Q: The target is the bacterial XisI protein: MDKLAKYRQLVKNILSEYTQYKPTCNDLEIQAIFDEQKEHYQVVTFGWEGEKYVHYCLIHIDLKSDKIWIQWNMTEQDIAEDLVRLGVPKKDIVIGFHPPILRQLTDYAVG

The starting antibody Fv, numbered sequentially along each chain, is: VH: QVQLQESGAEVMKPGASVKISCKATGYTNRKLYIEWMKQRPGGGLEYIGEIWPFFGLAYYNEKFKGKATFTADTSSNTAYMQLSSLTSEDSAVYYCAREHGRGSYWGQGTTLTVSS VL: DIELTQSPATLSVTPGDSVSLSCRASQSVEGFLHWYQQKSHEPPRLLIKYADELLSGIPSRFSGSGSGTDFTLSINSVETEDFGMYFCGQRRFLKITFGGGTKLEIK

A model of the two together, with the target as the first chain:
Amino acid sequence: MDKLAKYRQLVKNILSEYTQYKPTCNDLEIQAIFDEQKEHYQVVTFGWEGEKYVHYCLIHIDLKSDKIWIQWNMTEQDIAEDLVRLGVPKKDIVIGFHPPILRQLTDYAVG
Amino acid sequence: QVQLQESGAEVMKPGASVKISCKATGYTNRKLYIEWMKQRPGGGLEYIGEIWPFFGLAYYNEKFKGKATFTADTSSNTAYMQLSSLTSEDSAVYYCAREHGRGSYWGQGTTLTVSS
Amino acid sequence: DIELTQSPATLSVTPGDSVSLSCRASQSVEGFLHWYQQKSHEPPRLLIKYADELLSGIPSRFSGSGSGTDFTLSINSVETEDFGMYFCGQRRFLKITFGGGTKLEIK
Repeated sequence: MDKLAKYRQLVKNILSEYTQYKPTCNDLEIQAIFDEQKEHYQVVTFGWEGEKYVHYCLIHIDLKSDKIWIQWNMTEQDIAEDLVRLGVPKKDIVIGFHPPILRQLTDYAVG
Repeated sequence: QVQLQESGAEVMKPGASVKISCKATGYTNRKLYIEWMKQRPGGGLEYIGEIWPFFGLAYYNEKFKGKATFTADTSSNTAYMQLSSLTSEDSAVYYCAREHGRGSYWGQGTTLTVSS
Repeated sequence: DIELTQSPATLSVTPGDSVSLSCRASQSVEGFLHWYQQKSHEPPRLLIKYADELLSGIPSRFSGSGSGTDFTLSINSVETEDFGMYFCGQRRFLKITFGGGTKLEIK
């Protein structure tokens, strides 16, 4: 399995775990949305919570430039650390939601 | 820093229901995330499930579906677990915890005794 | 479900002894295995995460090793405050599971 195929499978596995959650009310949904052609991967939750419509992206990960870009993470999971524990070199992980200048302060990739 | 405070010990009759609370401090409502664990006397730990109130999501260990129900009050930063149709097998210490992310925080435990 | 089997069930030791506690998983949890200490009438306390990462504030006499299915918690020169229960727990998958525990008791 080449590097990018391995990364794709790791990302899909991490995100697919979130589909095991059940909405606390009948009008909410959670979806894993995978665009494997463009390498965009998301988990979203949305719907009616009482009289309020909500739509949240829990996690958004892209594969680009042969690296895993963590573009958004509203969860408490340290996805970058989990990827490292799963064999991804830190230099292949970009924490995309950090300002570019701050990325230089970590061992993760700048871009 | 996160602190978790559970409600006090409960003595209940078989067939009743009980609601255990877990109040979080040092935590915003958007990030409230609470796991629930069971420990019977002399026994190991069992994971019951968890709730993410901000996202309106819960996960239940299949063993506890129908037994445990999670709710939360985000305005008071409090998670709740209701245990229904109590039997003597429900007598245990129940912990709320937050073991996701960078920290490991546990409530002090709520002792539930189910006796006639 | 991933079963975690801890051995031995009980260790009786004298302060100053060095001990090793075993945790075996029914299938690979890779490095997502954590060790907890629990003293009487207290909640569990995380000692080691990811098999070998000692948490801040935990004495250096504690260490962990292993990967995949076989894991070890070591205590070098047991002290009196170390007596209690020790659990392993896996967080590789959403459904968390724990071992049955090892009781560390004074001889």

A: Every structure and effect discussed here comes from computational prediction of the binding interface, not from measurement.

Q: What do VL p.Tyr50Arg in CDR-L2 and VL p.Phe93His in CDR-L3 do together?

A: Predicted affinity is essentially unchanged, so the starting design remains the incumbent. Arg50 replaces tyrosine's hydrogen bond to target Asp82 with a salt bridge, but brings positive charge near target Arg85; these effects may cancel. Either residue at VL 93 only grazes target Glu17.

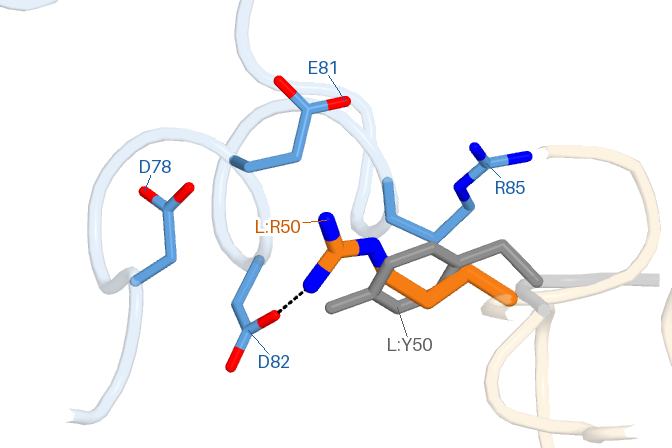
VL p.Tyr50Arg near target Asp82 and Arg85, with the old side chain gray, the new one orange and target residues blue. Each close-up shows one of several predicted models, with close polar atoms joined by dashes; some don't hold up in repeat predictions, and the text doesn't count them.

Q: What about VH p.Gly101Arg in CDR-H3?

A: This mutant is a better predicted binder and becomes the incumbent. Glycine offers a backbone hydrogen bond to target Glu76. Arginine gives that up but lies against target Asp78 and forms a salt bridge with it. Having a side chain that reaches this acidic loop probably helps.

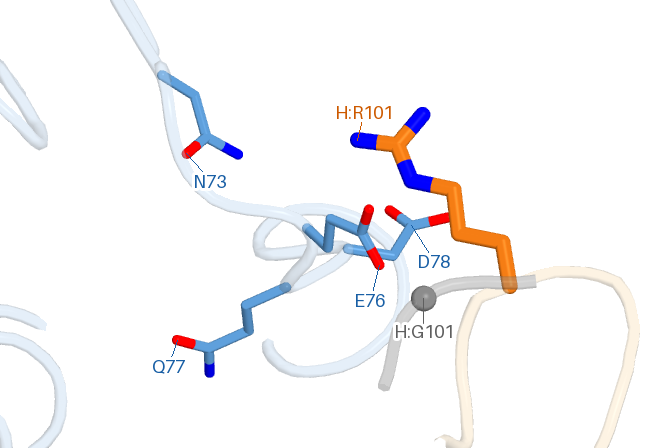
VH p.Gly101Arg beside target Glu76, Gln77 and Asp78.

Q: How do VH p.Phe54Asn and p.Phe55Tyr in CDR-H2 fare?

A: Predicted affinity falls sharply. The phenylalanines cover a largely hydrophobic patch formed by target Thr45, Tyr56, Leu58 and Met74. Asn54 leaves Met74 and scarcely reaches Tyr56, while Tyr55 hydrogen-bonds to the Met74 backbone but loses Thr45 and Tyr56. The VH Arg101 salt bridge also disappears. Reduced nonpolar burial is a plausible cause, though the blame cannot be divided here.

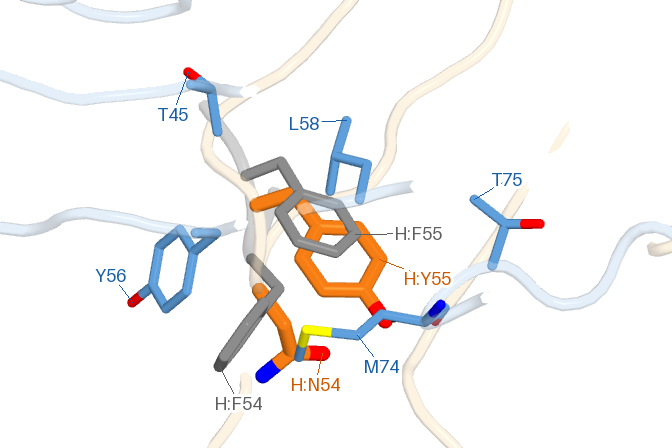
VH p.Phe54Asn and p.Phe55Tyr with target Thr45, Tyr56, Leu58 and Met74.

Q: And VH p.Tyr59Ile, further along that loop?

A: The calculation strongly disfavors it. Isoleucine touches target Gln20 and Tyr21 just as tyrosine does, so the local contacts explain little. A broad aromatic ring may fit this surface better than a branched chain, and the distant salt bridge from VH Arg101 to target Asp78 is lost too.

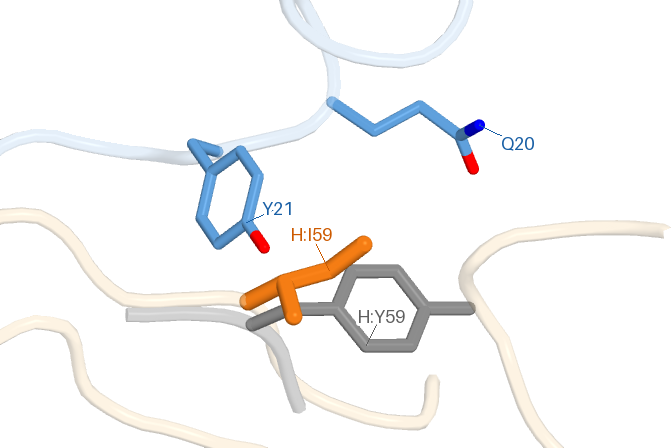
VH p.Tyr59Ile next to target Gln20 and Tyr21.

Q: What happens with VH p.Trp52Met, also in CDR-H2?

A: Predicted affinity rises, and this mutant takes over as the incumbent, keeping VH Arg101. Tryptophan rests against target Tyr18 and Thr75, whereas methionine contacts Tyr18 and Tyr21. Its flexible, sulfur-containing chain may settle against these aromatic rings more easily than a rigid indole.

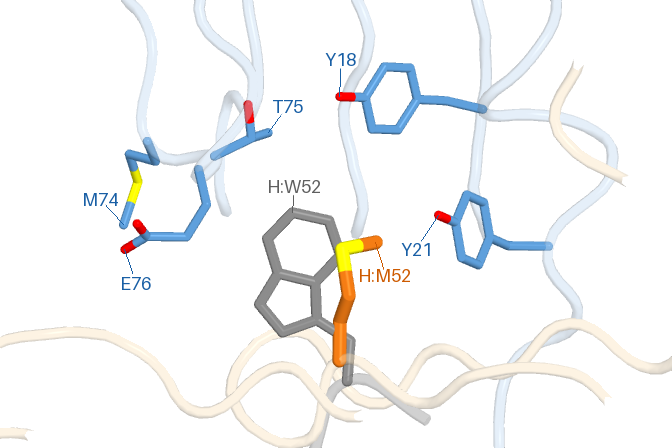
VH p.Trp52Met among target Tyr18, Tyr21 and Thr75.

Q: What is the effect of VH p.Ala58Val?

A: The calculation has no real preference, and alanine stays. Both residues make a backbone hydrogen bond with target Lys22. Valine adds side-chain contact with target Lys22 and Thr24, but contacts elsewhere are reshuffled, with VH Met52 leaving target Tyr18, and no net gain emerges.

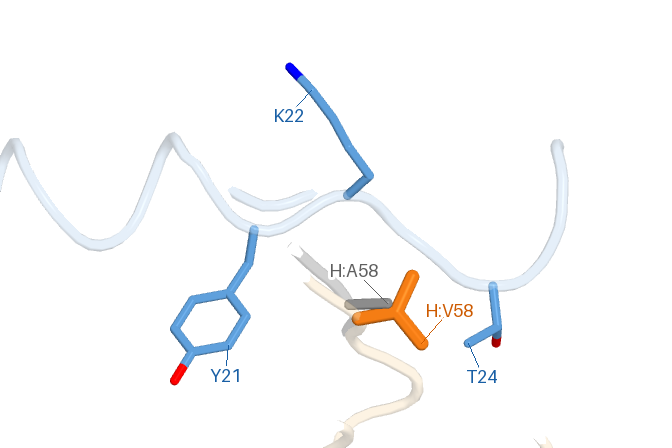
VH p.Ala58Val alongside target Tyr21, Lys22 and Thr24.

Q: And VL p.Phe93Asn?

A: The mutant is neither a better nor a poorer predicted binder. Like phenylalanine and the earlier histidine, asparagine merely brushes target Glu17, suggesting that this side chain contributes little.

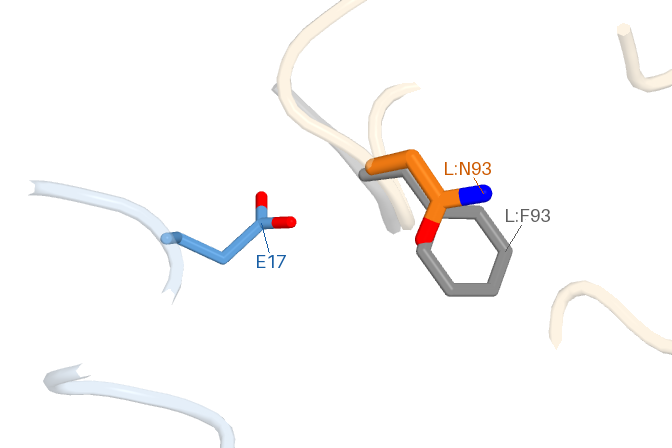
VL p.Phe93Asn near target Glu17.

Q: What comes of combining VH p.Phe55Leu and p.Leu57Asp?

A: The pair is expected to reduce affinity greatly. Leu55 retains target Tyr56 and Leu58 and adds a hydrogen bond involving the backbone, but loses target Thr45 and Met74. Neighboring VH Phe54 also slips off target Tyr56. Asp57 still meets target Tyr21 and Ile30, placing a charge where leucine offers hydrocarbon. Either change could be costly.

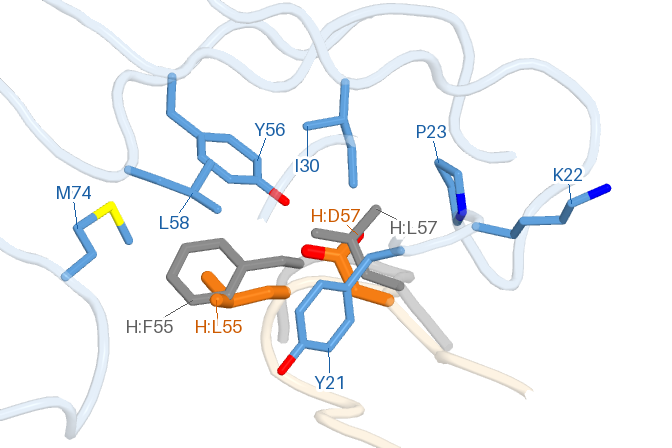
VH p.Phe55Leu and p.Leu57Asp with target Tyr21, Ile30, Tyr56, Leu58 and Met74.

Q: How does VH p.Arg101Lys compare?

A: Predicted affinity holds level, so arginine stays. In the incumbent's model, arginine touches target Asp78 and Glu81, with its salt bridge now directed to Glu81. Lysine pairs with Asp78 instead, so this acidic surface appears to accept either.

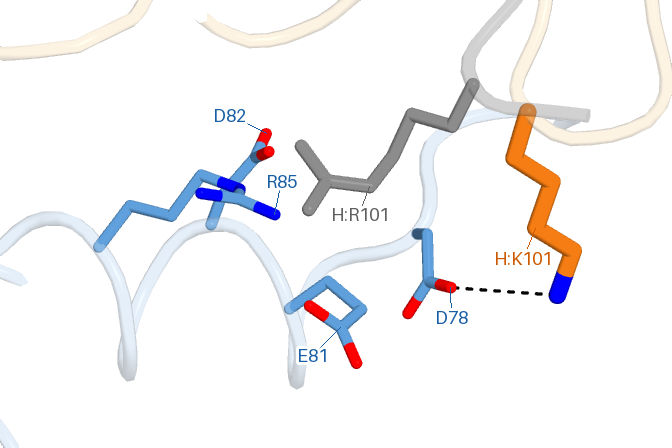
VH p.Arg101Lys with target Asp78, Glu81 and Asp82.

Q: What does VH p.Phe55Tyr do by itself?

A: It yields a poorer predicted binder. Tyrosine keeps target Tyr56, Leu58 and Met74 and hydrogen-bonds to the Met74 backbone, but loses target Thr45, while VH Met52 loses target Tyr18. Accommodating the hydroxyl may shift the ring within the hydrophobic patch, at a cost the hydrogen bond does not repay.

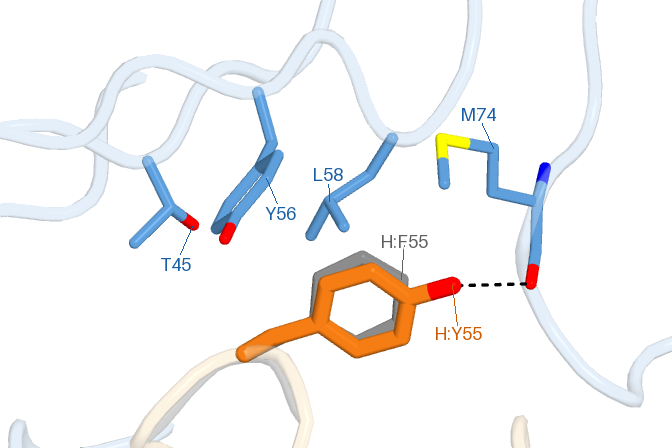
VH p.Phe55Tyr against target Thr45, Tyr56, Leu58 and Met74.

Q: What about VH p.Tyr27Thr in CDR-H1?

A: The calculation is indifferent, and the incumbent stands. Neither residue makes lasting contact with the target, which probably explains why removing the ring matters so little.

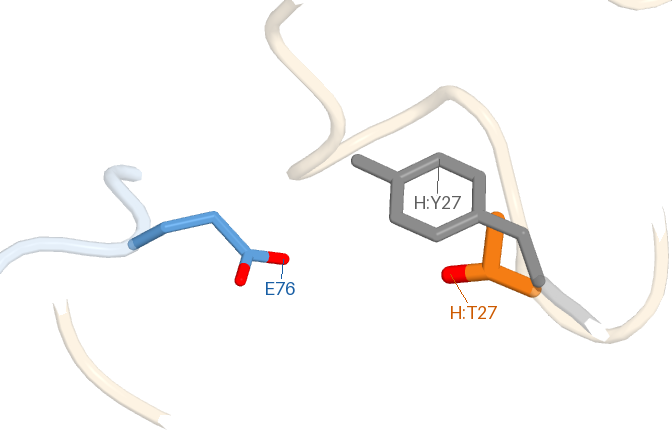
VH p.Tyr27Thr shown with target Glu76.

Q: And VH p.Arg101Phe?

A: Expected affinity stays about the same, and arginine is retained. Phenylalanine cannot form a salt bridge and loses target Glu81, yet still lies against target Asp78. Since arginine, lysine and phenylalanine perform alike, the advantage over glycine seems to come from reaching Asp78 more than from positive charge.

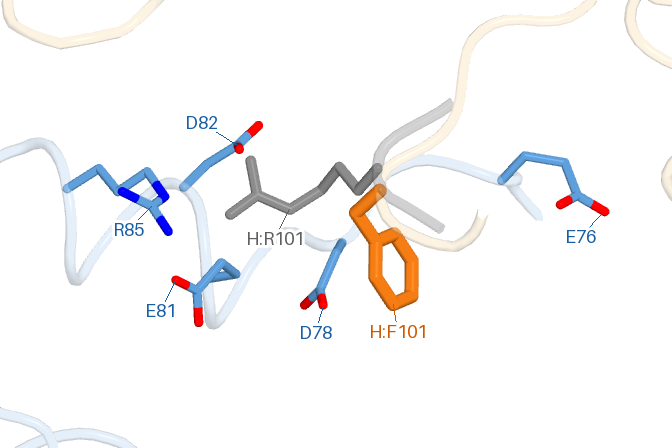
VH p.Arg101Phe near target Asp78 and Glu81.

Q: How does the combination of VH p.Lys31Val in CDR-H1 and VH p.Tyr59Lys turn out?

A: It is a much poorer predicted binder. Valine loses the contact Lys31 makes with target Met74. Lys59 still touches target Gln20 and Tyr21, but VL Leu94 loses both target Tyr21 and its backbone hydrogen bond to target Glu17. The result fits a preference for a ring at VH 59, as the isoleucine mutant suggests, although Val31 may share responsibility.

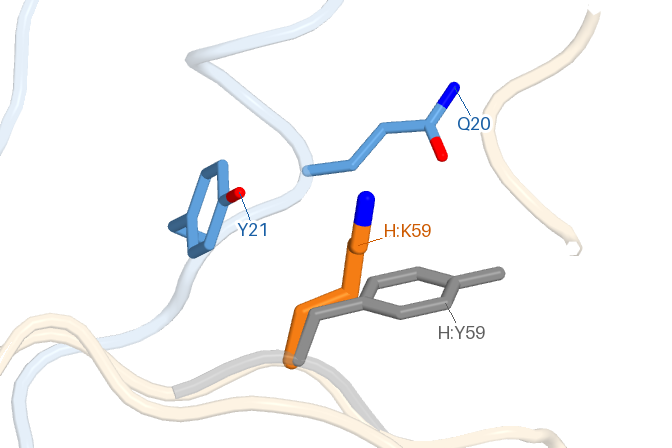
VH p.Tyr59Lys beside target Gln20 and Tyr21.

Q: What does VL p.Glu30Gln in CDR-L1 change?

A: Predicted affinity hardly moves, so glutamate stays. Glutamine largely withdraws from target Leu86, which glutamate touches. VL Arg92 gains a salt bridge to target Glu17 as VL Leu94 loses its hydrogen bond there, so gains and losses may balance.

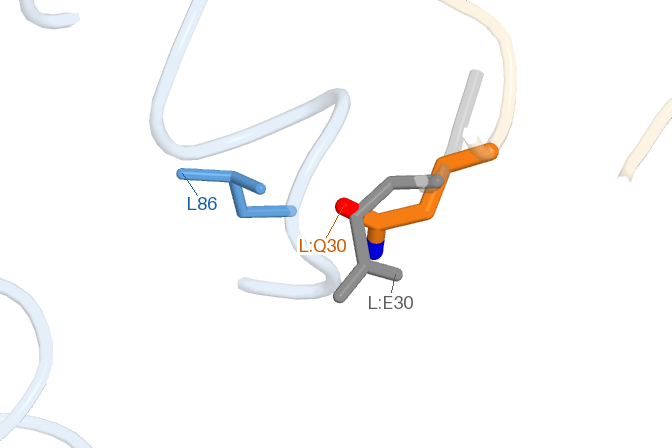
VL p.Glu30Gln near target Leu86.

Q: What about VH p.Gly56Arg together with VL p.Leu94Gln?

A: This mutant is disfavored by the calculation. Arg56 preserves glycine's backbone hydrogen bonds to target Thr24, reaches target Leu28, hydrogen-bonds to target Tyr56 and forms a salt bridge with target Glu49, but also approaches the positive target Lys52. Gln94 hydrogen-bonds to target Tyr21 while giving up leucine's contact with target Gln20 and backbone bond to target Glu17. Repulsion or those losses may outweigh the new bonds; neither mutation is tested alone.

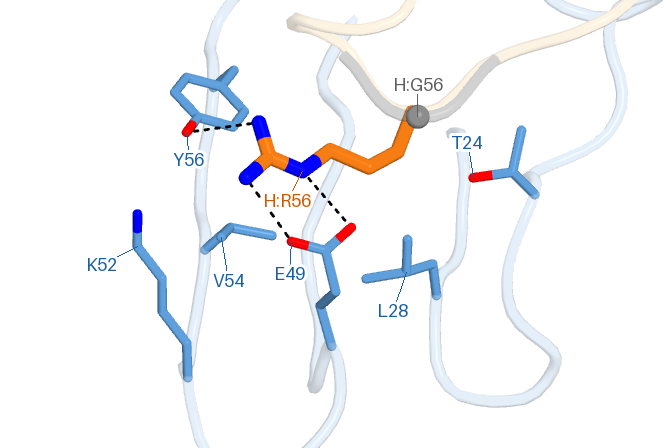
VH p.Gly56Arg with target Thr24, Leu28, Glu49, Lys52 and Tyr56.

Q: And VH p.Pro53Ala with VL p.Gly31Leu?

A: Together they are expected to enhance affinity, and both enter the incumbent. In CDR-L1, leucine meets target Arg85 where glycine makes no steady contact, plausibly covering the hydrocarbon part of that helix side chain. Neither residue at VH 53 holds a contact with the target, but removing proline could relax CDR-H2, so the credit cannot be assigned to leucine alone.

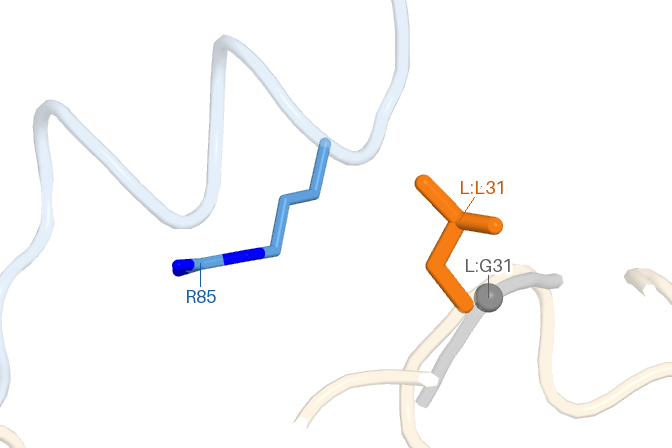
VL p.Gly31Leu next to target Arg85.

Q: What follows from VH p.Leu57Ala?

A: Predicted affinity falls. Leucine spans target Tyr21, Pro23 and Ile30, while alanine reaches only Tyr21. VH Ile51 picks up target Thr24, but that apparently cannot compensate for an underfilled hydrophobic site.

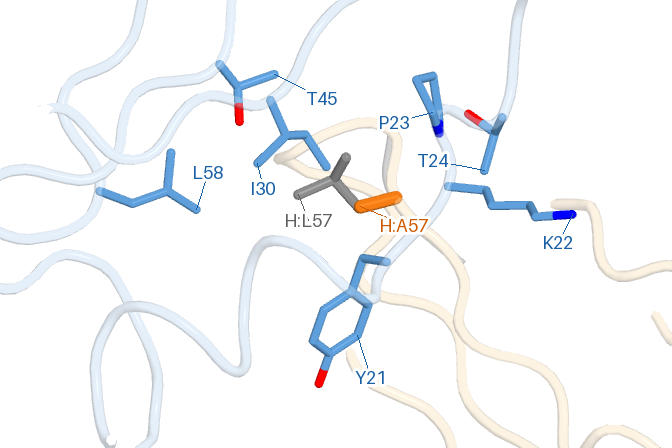
VH p.Leu57Ala among target Tyr21, Pro23 and Ile30.

Q: Which design is best overall?

A: The incumbent carrying VH p.Trp52Met, p.Pro53Ala and p.Gly101Arg with VL p.Gly31Leu. It is a far better predicted binder than the starting design, and its interface is modelled with confidence.

Its sequence is: VH: QVQLQESGAEVMKPGASVKISCKATGYTNRKLYIEWMKQRPGGGLEYIGEIMAFFGLAYYNEKFKGKATFTADTSSNTAYMQLSSLTSEDSAVYYCAREHRRGSYWGQGTTLTVSS VL: DIELTQSPATLSVTPGDSVSLSCRASQSVELFLHWYQQKSHEPPRLLIKYADELLSGIPSRFSGSGSGTDFTLSINSVETEDFGMYFCGQRRFLKITFGGGTKLEIK

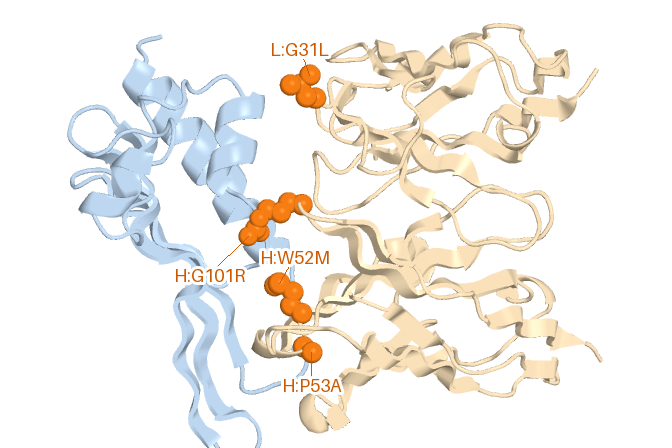
The final complex, with the target pale blue, the binder pale orange and side chains that differ from the start as orange spheres.

Q: What does this target want from a binder?

A: The predictions favor a mostly hydrophobic CDR-H2. VH Phe54 and Phe55 cover the patch around target Tyr56, Leu58 and Met74, VH Leu57 fills the site at target Pro23 and Ile30, and flexible VH Met52 and aromatic VH Tyr59 both meet target Tyr21. VH Gly56 and Ala58 hold the target loop at Thr24 and Lys22 through backbone hydrogen bonds.

In CDR-H3, the calculation favors a substantial side chain at VH 101 reaching target Asp78, with positive charge optional. On the light chain, the best model has VL Leu31, Phe32 and Tyr50 against target Arg85, though leucine's benefit is seen only alongside VH Ala53. Salt bridges from VH Arg98 to target Glu76 and VL Glu53 to target Arg85 are present but untested. VH 27 and VL 93 appear tolerant of change.

The predictions argue against shrinking VH Leu57, adding a hydroxyl to VH Phe55 or replacing the ring at VH 59. Combined mutations also caution against polar residues at VH 54 and 57. An extra hydrogen bond or salt bridge is no assurance of higher predicted affinity, especially when nonpolar contact is lost along the way.